# Mutations in a minibinder against YcgR

The target was the c-di-GMP-binding flagellar brake protein YcgR.

Target sequence: MELKAGETLILEHTDSSGPVKRYRCRIADVSQDALTIDYPVDEKSGRTPVFMNGTKFTANYVENGRVYSFKAVFLHRVHGKIPMMLLKFGGEDSLEKIQRRDFVRVDANLDIAIHSVNGGFRPFSTLTSDIGGGGTLIILPEHLEIIEGDEVKIWLCLPMASGENVYLRLKGKVVRIFTDKRTHTDRASIQFMLSGDRERQPIIRFCFEKQLENRKKMIEWTMNHSRG

Starting minibinder sequence: SDEDEFQEELEKALRKILKELRKIMKSDLSPKEKKKKAKRLLNENSPVMKEAMAGPGPSRAVEPLVEKIFQVIDEIMDQ

In silico complex, binder last:
Amino acid sequence: MELKAGETLILEHTDSSGPVKRYRCRIADVSQDALTIDYPVDEKSGRTPVFMNGTKFTANYVENGRVYSFKAVFLHRVHGKIPMMLLKFGGEDSLEKIQRRDFVRVDANLDIAIHSVNGGFRPFSTLTSDIGGGGTLIILPEHLEIIEGDEVKIWLCLPMASGENVYLRLKGKVVRIFTDKRTHTDRASIQFMLSGDRERQPIIRFCFEKQLENRKKMIEWTMNHSRG
Amino acid sequence: SDEDEFQEELEKALRKILKELRKIMKSDLSPKEKKKKAKRLLNENSPVMKEAMAGPGPSRAVEPLVEKIFQVIDEIMDQ
Repeated sequence: MELKAGETLILEHTDSSGPVKRYRCRIADVSQDALTIDYPVDEKSGRTPVFMNGTKFTANYVENGRVYSFKAVFLHRVHGKIPMMLLKFGGEDSLEKIQRRDFVRVDANLDIAIHSVNGGFRPFSTLTSDIGGGGTLIILPEHLEIIEGDEVKIWLCLPMASGENVYLRLKGKVVRIFTDKRTHTDRASIQFMLSGDRERQPIIRFCFEKQLENRKKMIEWTMNHSRG
Repeated sequence: SDEDEFQEELEKALRKILKELRKIMKSDLSPKEKKKKAKRLLNENSPVMKEAMAGPGPSRAVEPLVEKIFQVIDEIMDQ
């Protein structure tokens, strides 16, 4: 496996108080321990962020349906006709293969119920903000005693494209709790603790169906507006 | 009140679902057929299941019913 110029890189970054954000960029140049990239674009907003020198990223390299993950540090901007960024990384030996299906996350507002394993808070129900094969981000109601590290039981409803609703009971762990500064709503990031493919496959199928649906809508919109 | 009456109807519907799932589990159908019937039953009762999971949160009466439903589903799926 070899990092190549022209290929896509997805950078993940969070400040201490917010969700993990994803930024898309392209590799402009590769050396033994450094990458030159064009300016990353926020995948959701389309905006170009301002990063400080020393910002740490988890970088995800997507090639031939495979995803490789590595740590990178923003060193400084590179001056030229096109503004670019220089990242330091541990070299090609630092890349770790990850499951593509666990990398995929989709925006979805799904019905979800959360129970404490240890009895530290009473069960509650809410909506997800996003979901993927590895976990979900949920909206927390006010006045809960849920904390980071809590083990939870999860009831989840997946409305599949067929019209079938798939109901799952899952285990999970609360990884982060934070307040969204724009909306002043509390959020929790939950990592799924799946026991096997019976639980994993419906989640992955849902995410895949949602991605395909979004791509079809984008294609139809583009063709309608470009052809009149 | 209307809220109390709605809660009672929800509990009745959940007990009905649980009864039907137990009937499927105890039947002499093959494991594949039991799984099929259980999935169909849950899909046909999707509004009841969604209401039990959504709203202001599981009530003290609803939570144990839904947990029992999931327990029977797990038993069927593990056959």

All structures and binding effects described here were computed, and experiments would be needed to confirm them.

## The binder's helices and the target's strands

The first step examined I73Q, in helix 3 of the binder. Predicted binding was enhanced by it. The starting design could not be placed reliably on the target, whereas the mutant took up a defined position, with its Gln73 hydrogen-bonded to the backbone of target Tyr167. An isoleucine side chain cannot make such a bond, so the amide probably helped to locate the helix against this strand. The mutant became the parent sequence, the design on which further mutations were made.

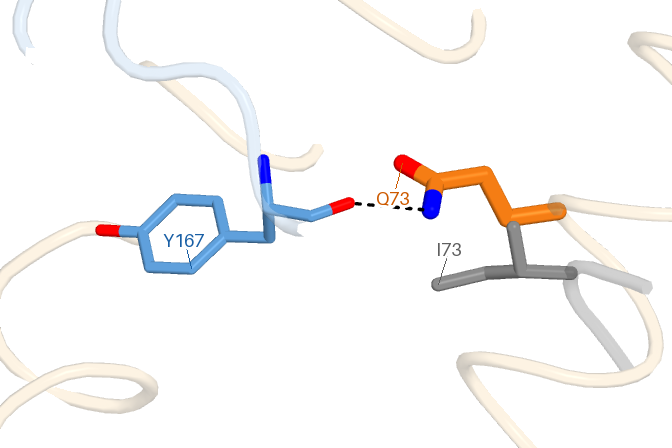
I73Q beside target Tyr167, with the old side chain in gray, the new one in orange and the target in blue. Here and below, any dashes link polar atoms that lie close in one sampled model; a bond that most other predictions lack is treated as absent in the text.

The next step made K32E+M53I+E63I, and the modelled hold on the target became far looser. In the parent sequence, Met53 of helix 2 lay against target Asp111, Trp155 and Tyr167, Glu63 of helix 3 rested on target His115 and Trp155, and Lys32 had no lasting contact. The mutant had no dependable placement. Stiff, branched isoleucines may have fitted poorly around the target's tryptophan, although no mutation was tested alone here.

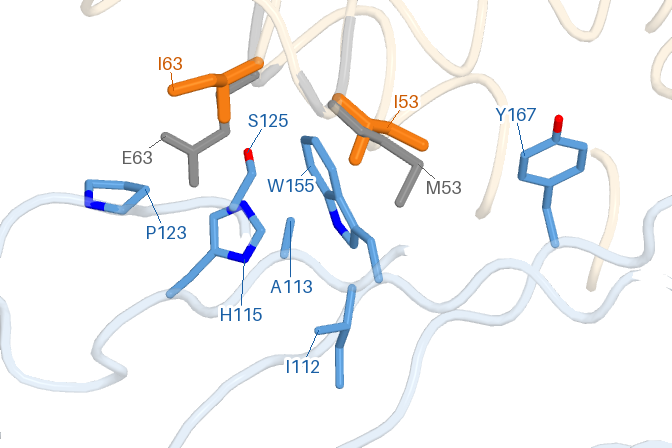
M53I and E63I overlaid on the parent's pose, near target His115, Trp155 and Tyr167.

As a variant of the parent sequence, K50Q+E67G+D74N was predicted to be a much weaker binder. Binder Lys50 had only grazed the target, but its Glu67 and Asp74 had formed salt bridges with target Arg169, the former also bonding to target Trp155 and the latter pairing with target Arg198. No clear binding arrangement survived. Removing acids opposite these arginines was a plausible cause, and glycine may also have destabilized helix 3.

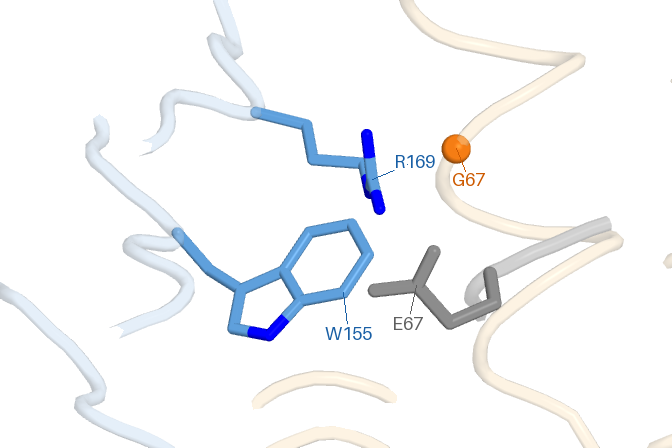
E67G with target Trp155 and Arg169.

The following step tested M53Y+D74Q+M77F, which greatly diminished computed binding. Again the binder's position became uncertain. Tyrosine put a rigid ring where flexible methionine had fitted against target Trp155, while the other mutations altered binder Asp74 and Met77, both previously in contact with target Arg198. Crowding, lost charge or both could have been responsible. The parent sequence still carried only I73Q.

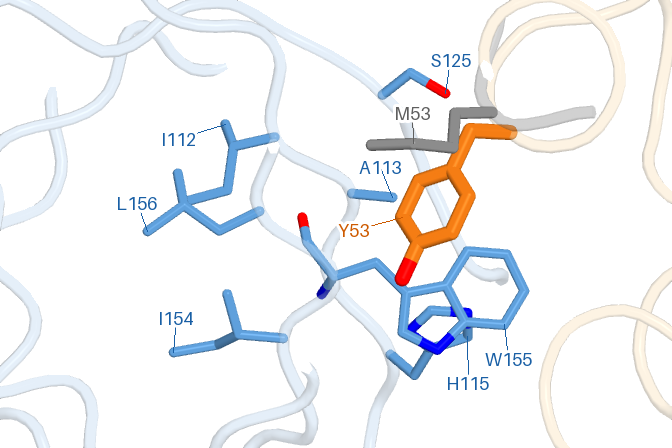
M53Y overlaid on the parent's pose, among target residues including Ala113, Ser125, Trp155 and Leu156.

With S46N+P58W+Q71D, the predicted hold on the target became far tighter. Binder Gln71 had hardly reached target Arg169, but Asp71 formed a salt bridge with it. On helix 2, Asn46 kept the hydrogen bond that serine had made to target Tyr167, though not the one to target Asn165. In the binder's loop, Pro58 had touched target Pro123 and Trp155, whereas Trp58 found no steady partner.

Other contacts shifted too. Binder Lys39 came against target Glu164, the backbone of binder Leu42 bonded to target Tyr167, and binder Asn43 traded contact with target Glu164 for a hydrogen bond to target Asn165. The backbone of binder Met53 lost its bond to target Ser125. The added charge pair and the reseating of helix 2 were both plausible contributors, but the gain could not be assigned to any one mutation. All three joined I73Q in the parent sequence.

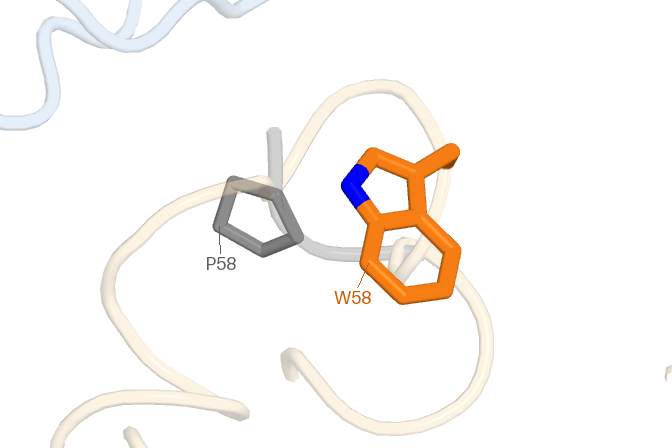
P58W with the old binder overlaid on the new pose, and no target residue near enough to be drawn.

## The end of helix 3

The M77D variant was predicted to bind about as well as the parent sequence. Binder Met77 had leaned on target Arg198, and Asp77 kept that contact while adding a hydrogen bond through its backbone. Binder Trp58 also reached target Ala113 and Phe124, but binder Lys35 came close to the like charge of target Arg198. Gains and repulsion may have cancelled out. Met77 was retained.

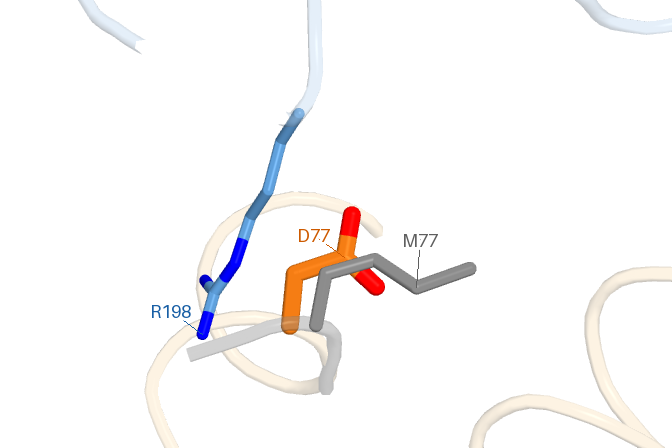
M77D next to target Arg198.

## Along helix 2

Next K50L was examined, and modelled binding was sharply diminished. Binder Lys50 had by now formed a salt bridge with target Asp111. Leucine touched that aspartate and target Cys157 but offered no complementary charge. Although binder Asn46 gained a bond to target Asn165, other contacts lapsed, including the backbone bond from binder Leu42 to target Tyr167. Nonpolar contact was apparently a poor substitute for the charge pair, and Lys50 stayed.

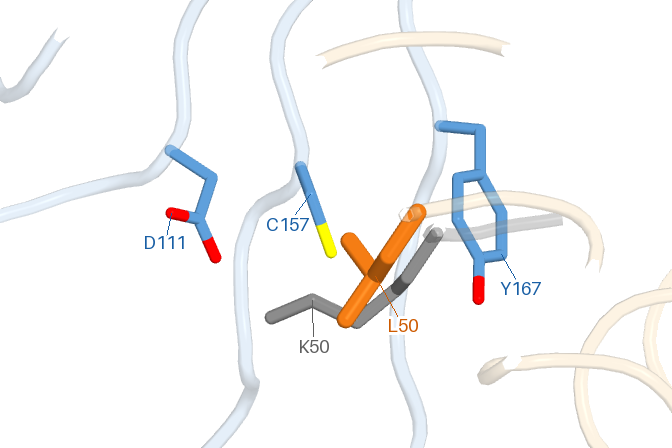
K50L with target Asp111, Cys157 and Tyr167.

The mutation M53I, now made alone, loosened the predicted hold. Binder Met53 had nestled against target Trp155, Leu156 and Tyr167. Isoleucine kept the aromatic contacts but no longer reached the leucine, and a new contact between binder Ala54 and target Ile112 did not compensate. Since both side chains are hydrophobic, methionine's length and flexibility probably made the difference.

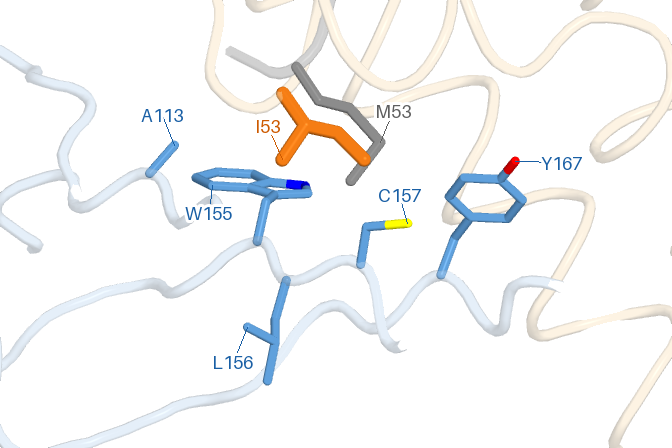
M53I against target Trp155, Leu156 and Tyr167.

As a variant of the parent sequence, A54R was a weaker binder in the prediction. The backbone of binder Ala54 had been hydrogen-bonded to target Ser125, whereas Arg54 merely brushed target Ala113, Phe124 and Ser125. Helix 3 also lost some of its contacts with target Lys153 and Trp155. A small side chain may have been what let the backbone approach so closely.

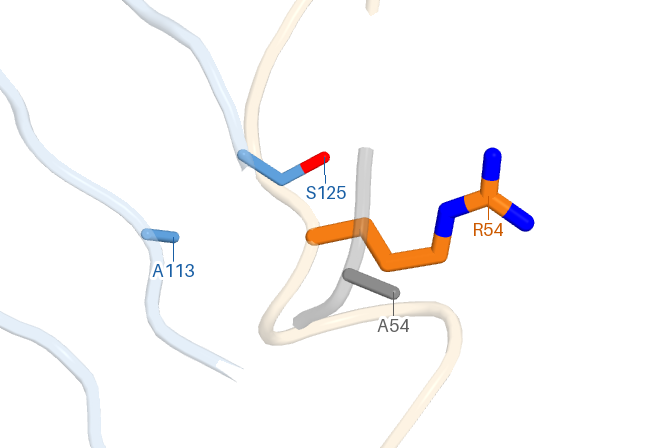
A54R near target Ala113 and Ser125.

The step after this examined N43Q, which strongly reduced computed binding. Binder Asn43 had bonded to both the backbone and the side chain of target Asn165. Glutamine kept the backbone bond but lay against target Glu164, and binder Leu42 and Gln73 lost their hydrogen bonds to target Tyr167. Despite some new packing elsewhere, one extra methylene group seemed enough to misalign this polar network.

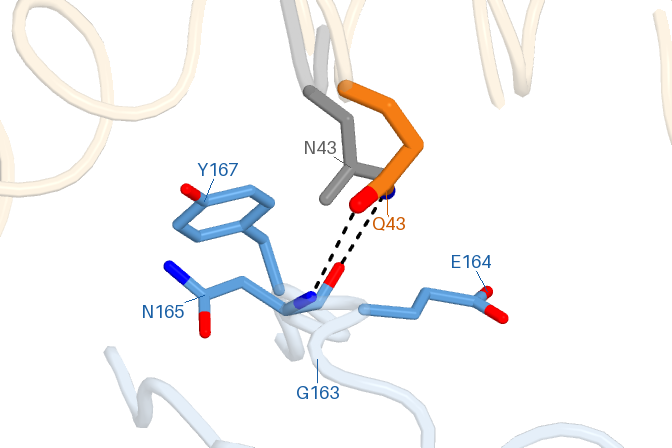
N43Q alongside target Gly163, Glu164, Asn165 and Tyr167.

With L42F, the expected hold was far looser. Binder Phe42 still touched target Tyr167, but the backbone hydrogen bond made with leucine there was gone. Neighboring binder Asn43 also lost its packing and side-chain bond with target Asn165 and met target Glu164 instead. The bulkier ring probably displaced this stretch of helix. The parent sequence remained unchanged.

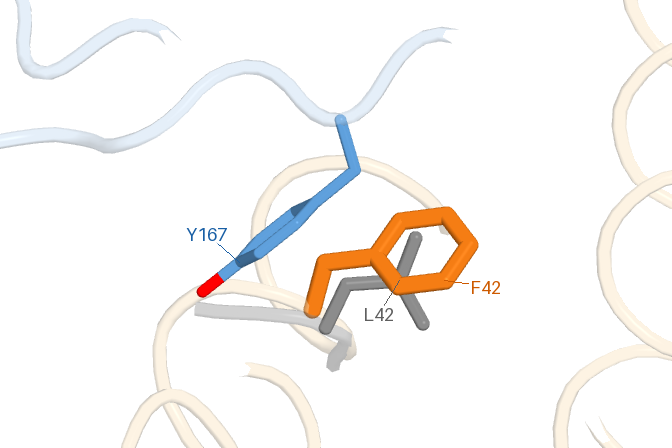
L42F beside target Tyr167.

## Across the binder's helical face

The K26N+N43Q+M53I variant was modelled as a much weaker binder than the parent sequence. Binder position 26, in helix 1, had no stable contact before or after. Binder Gln43 touched target Glu164 without bonding to target Asn165, and binder Ile53 again missed target Leu156. Binder Glu67 also lost its hydrogen bond to target Trp155. The result agreed with the separate tests of N43Q and M53I, and said little about K26N.

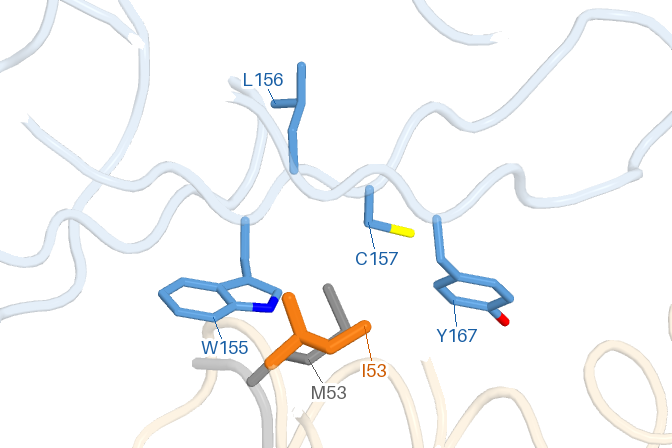
M53I with target Trp155, Leu156, Cys157 and Tyr167.

Here K50L+M53I+D74E was examined, and predicted binding fell steeply. Binder Glu74 preserved the salt bridge that aspartate had made with target Arg169. However, binder Leu50 touched target Cys157 in place of pairing with target Asp111, and binder Ile53 fell short of target Leu156. Those two mutations had each been unfavorable alone, so the effect of the longer acid remained unknown.

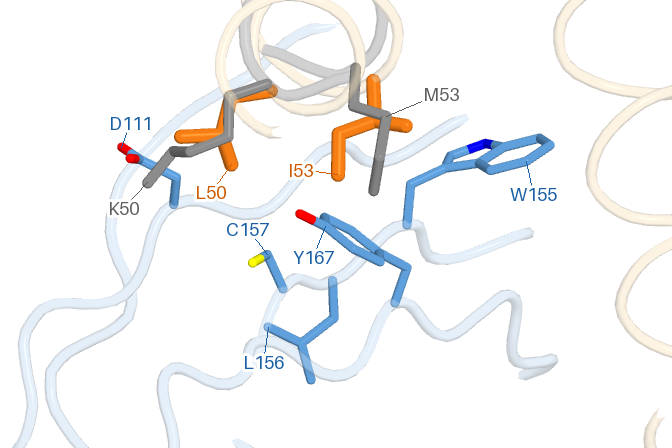
M53I and K50L near target Asp111, Trp155, Leu156, Cys157 and Tyr167.

The combination L42F+A54Q+D74N left the computed hold much looser. Binder Phe42 and Gln54 lacked the backbone bonds that their predecessors had made to target Tyr167 and Ser125, respectively. Binder Asn74 only skimmed target Arg169, as an amide cannot replace a carboxylate in a salt bridge. L42F alone had been very costly, which left the share of the other mutations unclear.

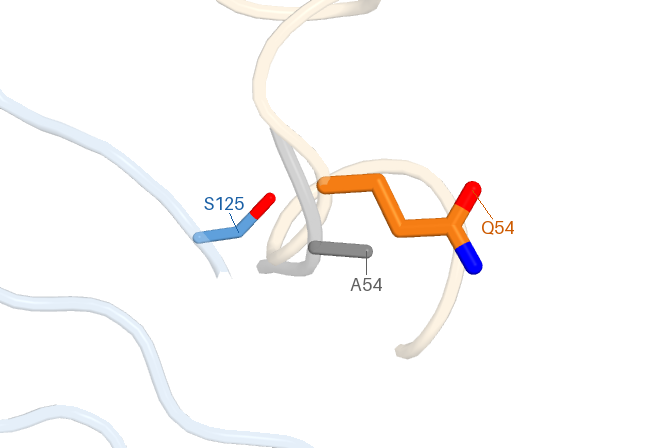
A54Q next to target Ser125.

As a variant of the parent sequence, L42I+F70W+D74I was expected to bind far more weakly. Binder Phe70 had sat among target Trp155, Tyr167, Leu168 and Arg169, with binder Leu42 on that tyrosine and binder Asp74 paired with that arginine. The mutant could not be positioned with confidence, so there were no new contacts to interpret. An oversized ring, altered branching and a missing charge were all possible causes.

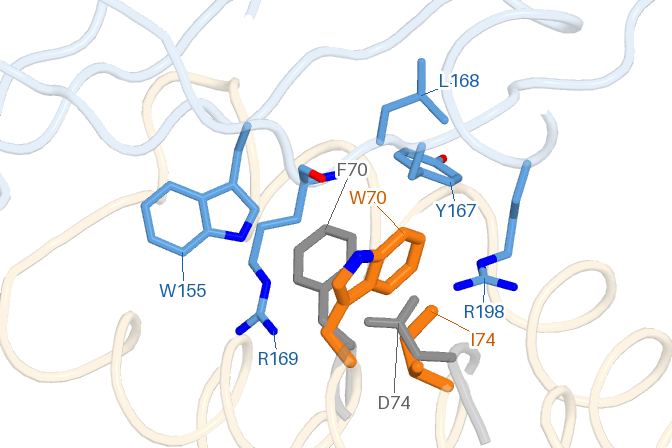
F70W and D74I with target Trp155, Tyr167, Leu168, Arg169 and Arg198.

Another step examined K35R+N46S+Q73L, and modelled binding was greatly diminished. Binder position 35 had no persistent contact with either side chain. Binder Ser46 bonded to target Asn165 as well as Tyr167, but binder Leu73 could not reproduce glutamine's bond to the tyrosine's backbone. Binder Leu42 also lost its backbone bond, and binder Met77 left target Arg198. Together with the first step, this pointed to the loss of Gln73 as a likely cause, without isolating it.

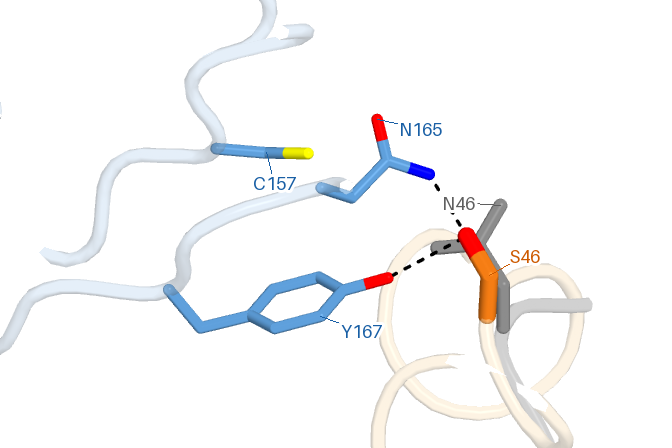
N46S near target Cys157, Asn165 and Tyr167.

With K39R+G55H+E67Y, the predicted hold was far looser. Binder Arg39 kept lysine's salt bridge to target Glu164 but approached the positive charge of target Arg205. In the binder's loop, His55 lost glycine's faint contact with target Ser125. Binder Tyr67 lay against target Lys153, Trp155 and Arg169, yet lacked the salt bridges and hydrogen bond that glutamate had made there. Covering this basic patch without matching its charge may have contributed to the loss.

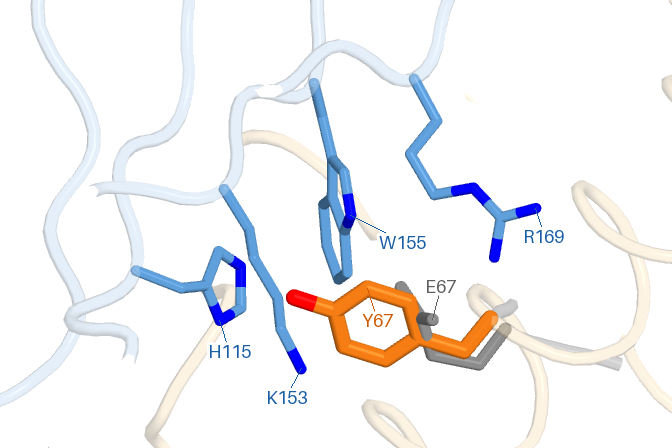
E67Y among target His115, Lys153, Trp155 and Arg169.

## The interface as a whole

The best design was S46N+P58W+Q71D+I73Q, which had a confidently modelled interface and was predicted to bind far better than the starting design.

Final sequence: SDEDEFQEELEKALRKILKELRKIMKSDLSPKEKKKKAKRLLNENNPVMKEAMAGPGWSRAVEPLVEKIFDVQDEIMDQ

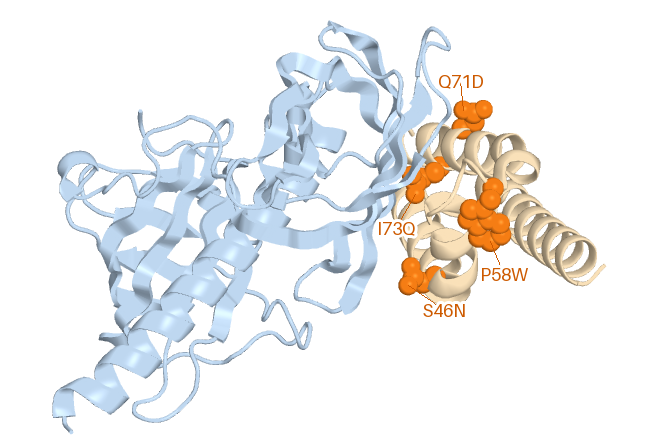
The whole final complex, with the target in pale blue, the binder in pale orange and the side chains changed from the start as orange spheres.

The predictions favored a closely fitted hydrophobic center over target Trp155 and Tyr167, supplied by binder Leu42, Met49, Met53, Val66 and Phe70. Shape mattered here, since leucine was preferred to phenylalanine at position 42 and methionine to isoleucine at 53. Around that center they favored hydrogen bonds of suitable reach: binder Asn43 to target Asn165, binder Asn46 and Gln73 to target Tyr167, and the backbone of a small residue, binder Ala54, to target Ser125.

They also favored matching the target's charges. On helix 2, Lys50 met target Asp111 and Lys39 met target Glu164. On helix 3, Glu67, Asp71 and Asp74 gathered around target Arg169, and Asp78 paired with target Arg198. Of these charged positions only 50 was tested alone, so the case for the others was less direct. Binder position 77 accepted either methionine or aspartate. The changes to avoid, by these predictions, were added bulk at binder positions 42 and 54, a longer amide at 43, branching at 53, nonpolar side chains at 50 and 73, and probably any loss of negative charge at 67 and 74.